# Fitting an antibody to an acyltransferase surface

The surface this antibody covers is made mostly of loops, with a little strand alongside. It offers a tryptophan, several small or aliphatic residues, some accessible backbone, and side chains of both charges. It belongs to an acyltransferase from Pseudomonadota, and the sequence used here may be just one domain of that protein.

Target sequence: MTDISVGEGTTIQRNVTINGDVSIGKECLLAPNIFISSTSHVHDRYAGVSIREQERRITRDDFLANYNKPILIGDDVWIGANAVIMPGVKIGSHSVVGANSVVTRDVPVGAIVVGGPAKIIKFRFGFEGV

The binder is an antibody Fv, made of the variable domains of a heavy chain (HC) and a light chain (LC).

Starting design: VH: QVQLVQSGAEVVKPGASVKVSCKASGYDIIFYMMHWVRQAPGQGLEWIGSIDSLLMFENYAQKFQGRATLTVDTSISTAYMELSRLRSDDTAVYYCTRSEGPEYGGMDVWGKGTTVTVSS VL: DIVMTQTPLSLSVTPGQPASISCKSSQSLVRSNGDNLLSWYLQKPGQSPQSLIYKASNRSSGVPDRFSGSGSGTDFTLKISRVEAEDVGVYYCGQHRAWPYTFGSGTKVEIK

A model of the two together, with the target as the first chain:
Amino acid sequence: MTDISVGEGTTIQRNVTINGDVSIGKECLLAPNIFISSTSHVHDRYAGVSIREQERRITRDDFLANYNKPILIGDDVWIGANAVIMPGVKIGSHSVVGANSVVTRDVPVGAIVVGGPAKIIKFRFGFEGV
Amino acid sequence: QVQLVQSGAEVVKPGASVKVSCKASGYDIIFYMMHWVRQAPGQGLEWIGSIDSLLMFENYAQKFQGRATLTVDTSISTAYMELSRLRSDDTAVYYCTRSEGPEYGGMDVWGKGTTVTVSS
Amino acid sequence: DIVMTQTPLSLSVTPGQPASISCKSSQSLVRSNGDNLLSWYLQKPGQSPQSLIYKASNRSSGVPDRFSGSGSGTDFTLKISRVEAEDVGVYYCGQHRAWPYTFGSGTKVEIK
Repeated sequence: MTDISVGEGTTIQRNVTINGDVSIGKECLLAPNIFISSTSHVHDRYAGVSIREQERRITRDDFLANYNKPILIGDDVWIGANAVIMPGVKIGSHSVVGANSVVTRDVPVGAIVVGGPAKIIKFRFGFEGV
Repeated sequence: QVQLVQSGAEVVKPGASVKVSCKASGYDIIFYMMHWVRQAPGQGLEWIGSIDSLLMFENYAQKFQGRATLTVDTSISTAYMELSRLRSDDTAVYYCTRSEGPEYGGMDVWGKGTTVTVSS
Repeated sequence: DIVMTQTPLSLSVTPGQPASISCKSSQSLVRSNGDNLLSWYLQKPGQSPQSLIYKASNRSSGVPDRFSGSGSGTDFTLKISRVEAEDVGVYYCGQHRAWPYTFGSGTKVEIK
């Protein structure tokens, strides 16, 4: 149930973790120590119940439907060292994710984002305003 | 207004290290990759390595791997190149130069160069 | 490593006449988006290199329109439609398609 694809010309450096359903386009650069996971823990189904016990109580189909959100990374995306990409995020082509960022929301085409949570600080030349 | 200002000439002995600075002004250094290129007397251009402070990314030509170290201090908009275990064939002019973003445009602004002379 | 071969190695030009410099790469410089990652630089006597052309055919800011770049893949050309005295120097092509970045050996342009 892991579906990981990486496009031609993409470079992935050391200690990058890619877990779950993740699509990465062409000509990307992934710097060291990046964590990308389409899955999250079951934390909100049963009040007063531990995360481990909640995960034992649901079916695999229920888990995949509700706690696995595919990640889509476009072409020509550069992701800085130690970045974390959260479940369900779509990262637009030509975007840049700064080092040590936590990407919690979609990144528009050509955007430069930094921080945890990541925020847009600039667009690459030719991508402003869209 | 965009310019790269490099530190002054250095004369060093074989086996020593040298650290060359490159101060960026007129733009925000985190949005451009910085490259280091050298030119030995009468020779062409040779790429040493590149650094991107936003990505915390660096890459070196194989012959400089383990001898060259590139850093950036973003608080003072300054890039550095340190070259260790110097030998006479490291005598050259060392340039810093930038490129737009992760991949495009080529090297659009160059420093004036820092002459490093390795002599006993 | 991508080898960059420039021809000619030197060029002596009558003022006002055209000049043409060839740069050939050992591998294609085309990205998946169609861009050719080849640049041209001029190093005037006693100066650092300066950017002339990027992405094979785009003039850098402030570069006169007598300079033009063309080519794709592995074969690239820099043309100067009418050479002026200020154009004297060594011209380099450089690729940034793949690490390590590499340059041609240079073409010295002189006025005769």

All structures and binding outcomes here are computed predictions, and none comes from an experiment. Residues are numbered sequentially along each chain, not by an antibody scheme.

In the starting model, the second HC loop lies against the target's backbone, and the third reaches target W78, V96 and R124. HC F31 rests against target I112, I121 and K122, while LC arginines pair with target E27 and D76. Each variant adds a mutation to the running best, which at first is the starting design.

## 1. HC F31L

HC F31L, in the first HC loop, is predicted to be very harmful. The phenylalanine lies against target I112, I121 and K122, whereas leucine reaches only K122. Leucine is still hydrophobic, but it is smaller and lacks a flat ring. The starting design seems to rely on that ring to cover the target's isoleucines, and it remains the running best.

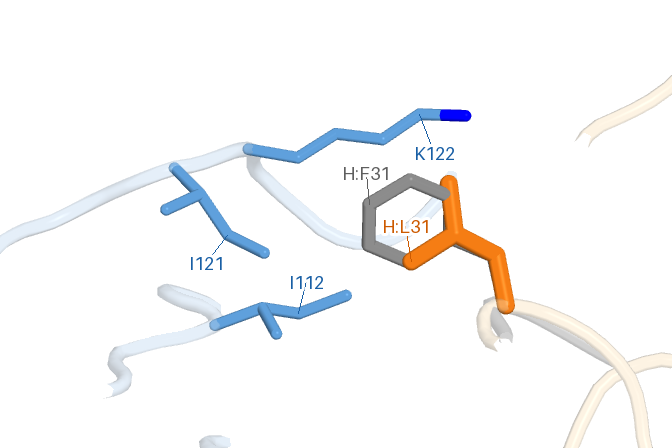
HC F31L, with the old side chain in gray, the new one in orange, and target I112, I121 and K122 in blue. The close-ups each come from a single predicted structure, whose polar contacts are dashed; some don't hold up in repeat predictions, and the text doesn't count them.

## 2. LC W99L

With LC W99L, in the third LC loop, predicted binding is reduced. Neither side chain makes lasting contact with the target, yet HC M33 loses its contact with target W78, and HC P102 loses target V96. The tryptophan may act as a support, holding nearby loops in a way that leucine cannot. The mutation is dropped.

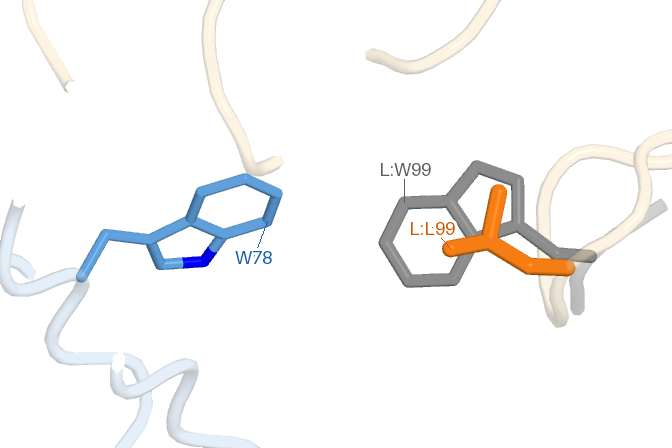
LC W99L, shown with target W78.

## 3. HC L55N

Predicted binding is sharply reduced by HC L55N, in the second HC loop. The leucine nestles against target W78 and G80, and its backbone hydrogen bonds to that of target A81. With asparagine, the model cannot place the antibody reliably, so there are no new contacts to interpret. A polar amide is probably a poor substitute for a hydrocarbon against this tryptophan. Leucine stays.

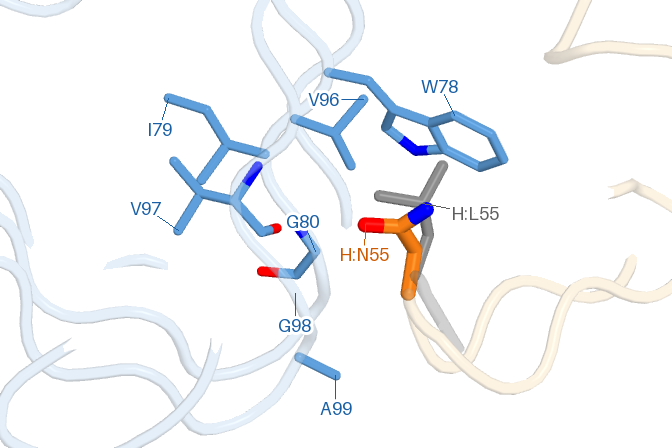
HC L55N amid target residues including W78, G80, V96 and A99.

## 4. HC F31S

HC F31S is predicted to be strongly harmful. Serine replaces the ring that covers target I112, I121 and K122 with a small polar group, and no dependable binding arrangement emerges. As with leucine, the likely cost is leaving a hydrophobic patch bare when nothing else in this design covers it. The starting design is still the running best.

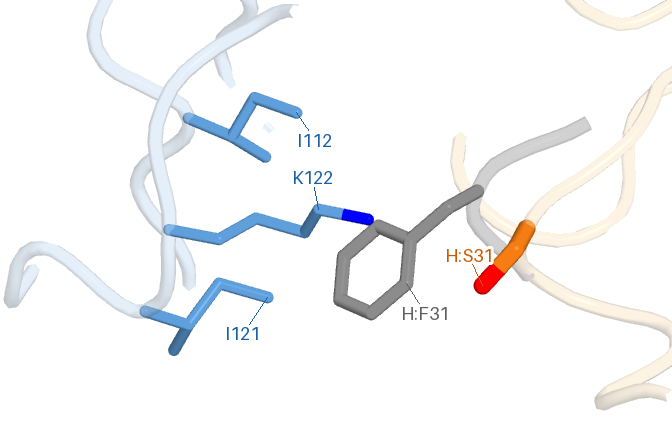
HC F31S beside target I112, I121 and K122.

## 5. HC P102Y

HC P102Y, in the third HC loop, is predicted to be helpful. Tyrosine keeps the proline's contacts with target W78, V96 and R124, and adds a backbone hydrogen bond to R124. Its broad ring suits both nonpolar side chains and the flat end of an arginine, and removing proline may also let the backbone settle into a better position. This variant becomes the running best.

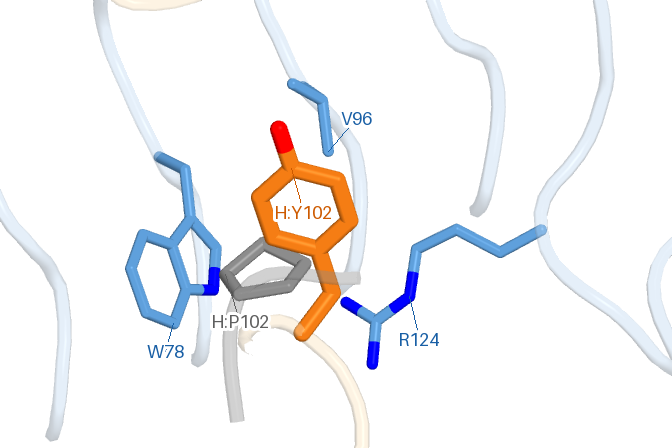
HC P102Y with target W78, V96 and R124.

## 6. LC W99F

LC W99F leaves predicted binding essentially unchanged. Like tryptophan, phenylalanine has no persistent contact with the target, although HC Y104 now leans on target D76. Set beside the leucine result, this suggests that an aromatic ring is enough for a supporting role, with the caveat that the two variants have different backgrounds. The running best keeps its tryptophan.

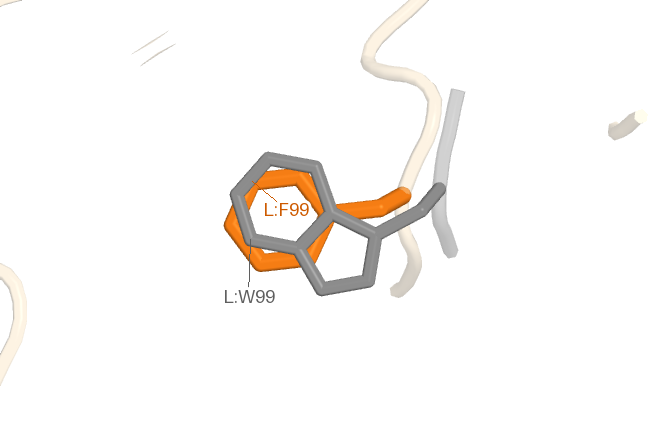
LC W99F, with no target residue near enough to be drawn.

## 7. LC R31Y

LC R31Y, in the first LC loop, is predicted to be harmless but brings no gain. Arginine forms salt bridges with target E27 and D76. Tyrosine instead lies against both and hydrogen bonds to D76. Elsewhere, HC E103 picks up contact with target F125, and HC Y104 with target D76. These additions may offset the lost charge pairing. The mutation is not carried forward.

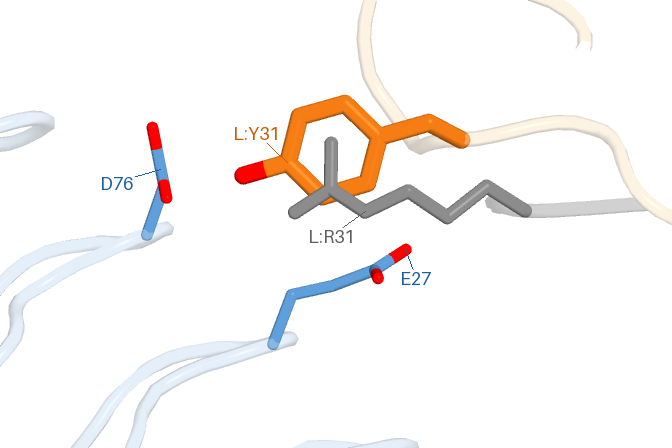
LC R31Y next to target E27 and D76.

## 8. HC F31S

HC F31S, now made alongside HC Y102, improves predicted binding. Serine gives up the phenylalanine's contacts with target I112 and I121 and only grazes K122. However, HC Y102 now reaches target I112, and HC F57 trades target Q13 for A31 and W78. LC S32 stops resting against target E27.

The only sequence difference from variant 4 is HC P102Y, so that mutation accounts for the reversal. A plausible reading is that the tyrosine takes over covering target I112, making the phenylalanine dispensable. The running best is now HC F31S/P102Y.

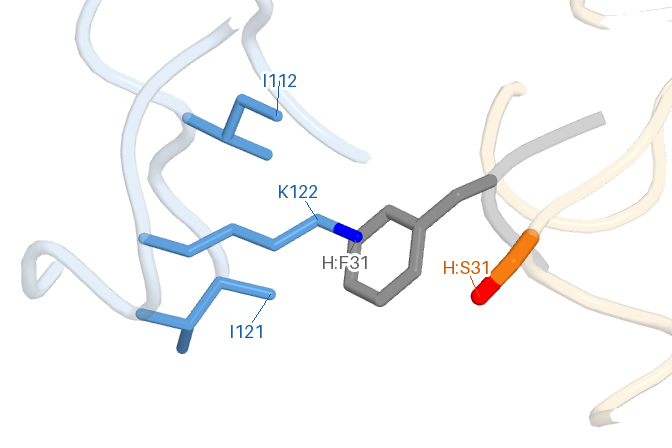
HC F31S, shown with target I112, I121 and K122.

## 9. LC R31K

Predicted binding is about the same with LC R31K. Lysine preserves the arginine's salt bridges with target E27 and D76, so in this background either positive side chain appears to suit the acidic patch. Arginine stays in the running best.

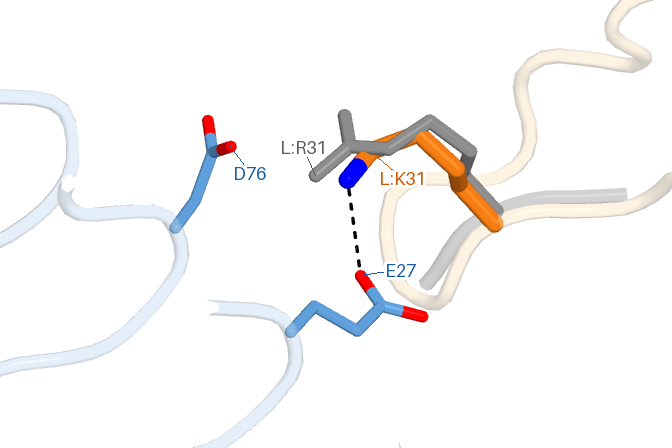
LC R31K with target E27 and D76.

## 10. HC E100N

HC E100N, in the third HC loop, is predicted to do considerable harm. Neither residue touches the target consistently, but contacts shift elsewhere. HC Y102 loses target I112, and HC F57 leaves target A31 and W78 for Q13. A new hydrogen bond from HC S31 to target K122 and contact between HC E103 and target F125 do not make up the difference. The glutamate may help shape its loop, though the contacts do not establish how. It is retained.

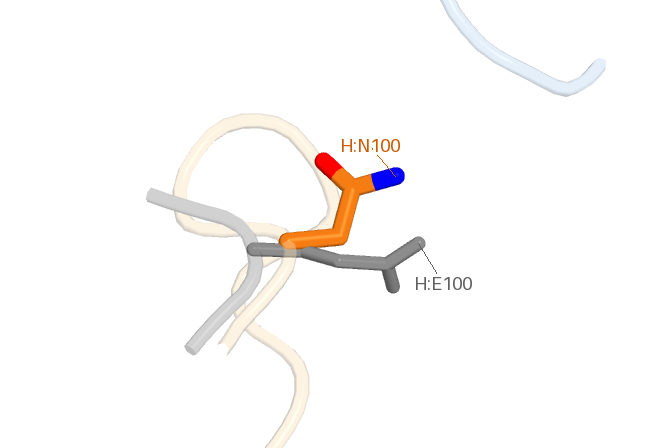
HC E100N, with no target residue close enough to appear.

## 11. HC S31D

HC S31D is predicted to be harmless, with no clear benefit. Where serine just brushes target K122, aspartate forms a salt bridge with it. Meanwhile, HC F57 gains target Q13 and loses W78. Surface salt bridges often yield little because both charges must shed some water to pair, which may be the case here. The running best keeps serine.

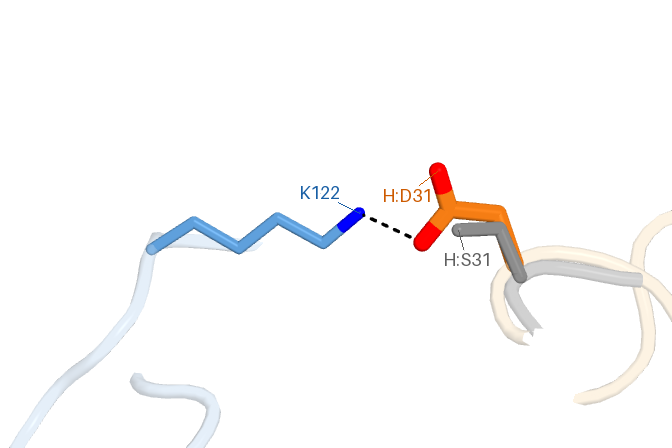
HC S31D beside target K122.

## 12. HC D52L

With HC D52L, in the second HC loop, predicted binding is improved. Aspartate makes only glancing contact with target W78, while leucine sits against it. Exchanging a charged group for a hydrocarbon probably gives the ring a more suitable neighbor. HC F57 also shifts from target W78 to Q13, and HC E58 gains a backbone hydrogen bond to that glutamine. The mutation joins the running best.

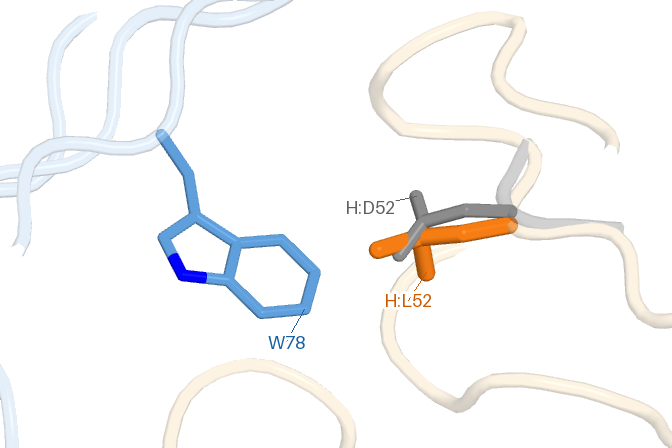
HC D52L next to target W78.

## 13. LC R31K

LC R31K, this time in a design carrying HC L52, greatly reduces predicted binding. Lysine keeps the salt bridge with target D76 but merely rests against E27, and HC E58 loses its hydrogen bond to target Q13.

Arginine's wider charged group may span the acidic pair more easily in this background. That is at best a partial explanation, since tyrosine gives up the salt bridges in variant 7 at no evident cost. Arginine is kept.

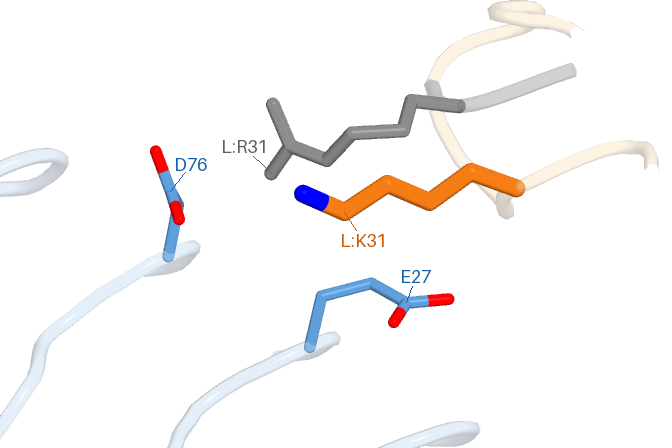
LC R31K, shown beside target E27 and D76.

## 14. HC Y104W

HC Y104W, in the third HC loop, is predicted to be highly harmful. Tyrosine lies against target D76 and W78 and hydrogen bonds to both, whereas tryptophan finds no stable contact. HC E103 also loses its hydrogen bond to the backbone of target F125. The larger ring lacks tyrosine's hydroxyl and probably fits the space poorly. The mutation is discarded.

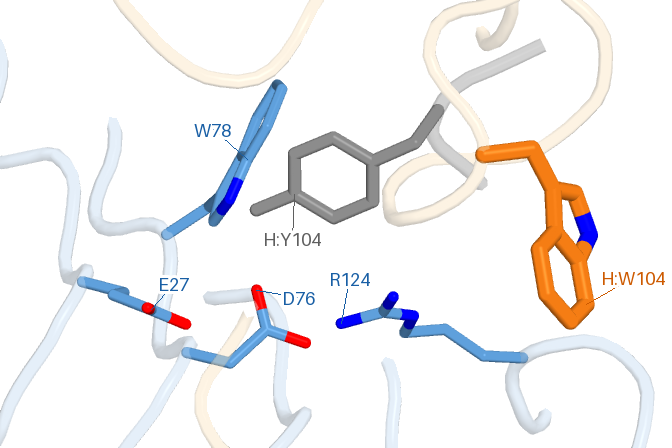
HC Y104W with target E27, D76, W78 and R124.

## The resulting design

The best design overall carries HC F31S/D52L/P102Y with the original LC. Its predicted binding is greatly improved over the start, and its interface is modelled with confidence.

Final design: VH: QVQLVQSGAEVVKPGASVKVSCKASGYDIISYMMHWVRQAPGQGLEWIGSILSLLMFENYAQKFQGRATLTVDTSISTAYMELSRLRSDDTAVYYCTRSEGYEYGGMDVWGKGTTVTVSS VL: DIVMTQTPLSLSVTPGQPASISCKSSQSLVRSNGDNLLSWYLQKPGQSPQSLIYKASNRSSGVPDRFSGSGSGTDFTLKISRVEAEDVGVYYCGQHRAWPYTFGSGTKVEIK

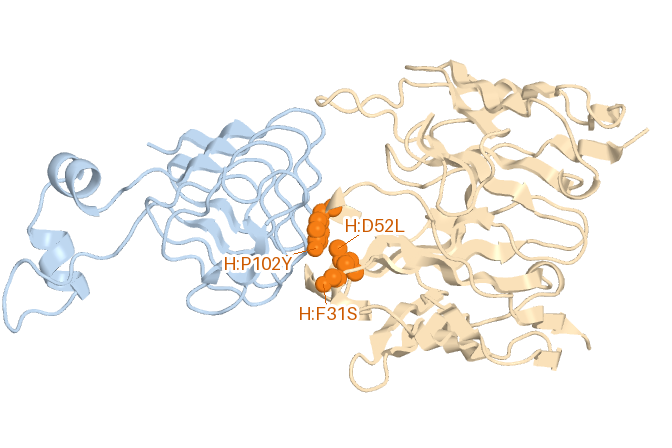
The whole final complex, with the target in pale blue, the binder in pale orange, and side chains that differ from the start as orange spheres.

## What this target wants from a binder

The predictions favor hydrophobic and aromatic side chains around target W78, supplied here by HC M33, L52, L55, Y102 and Y104. Tyrosine suits HC 102, where it extends to target V96, I112 and R124, and HC 104, where it combines packing with hydrogen bonds. HC L54 and L55 add backbone hydrogen bonds to target A99 and A81, respectively.

Around this core, the favored design matches charges: LC R31 with target E27 and D76, LC R97 with target E27, and HC E103 with target R124. Arginine is the safest choice at LC 31, since lysine's effect depends on the background. HC 31 is also conditional, favoring phenylalanine while HC 102 is proline, but serine or aspartate once it is tyrosine.

The predictions argue against asparagine at HC 55, aspartate at HC 52 and tryptophan at HC 104. They also favor keeping glutamate at HC 100 and an aromatic ring at LC 99, even though neither position holds the target directly.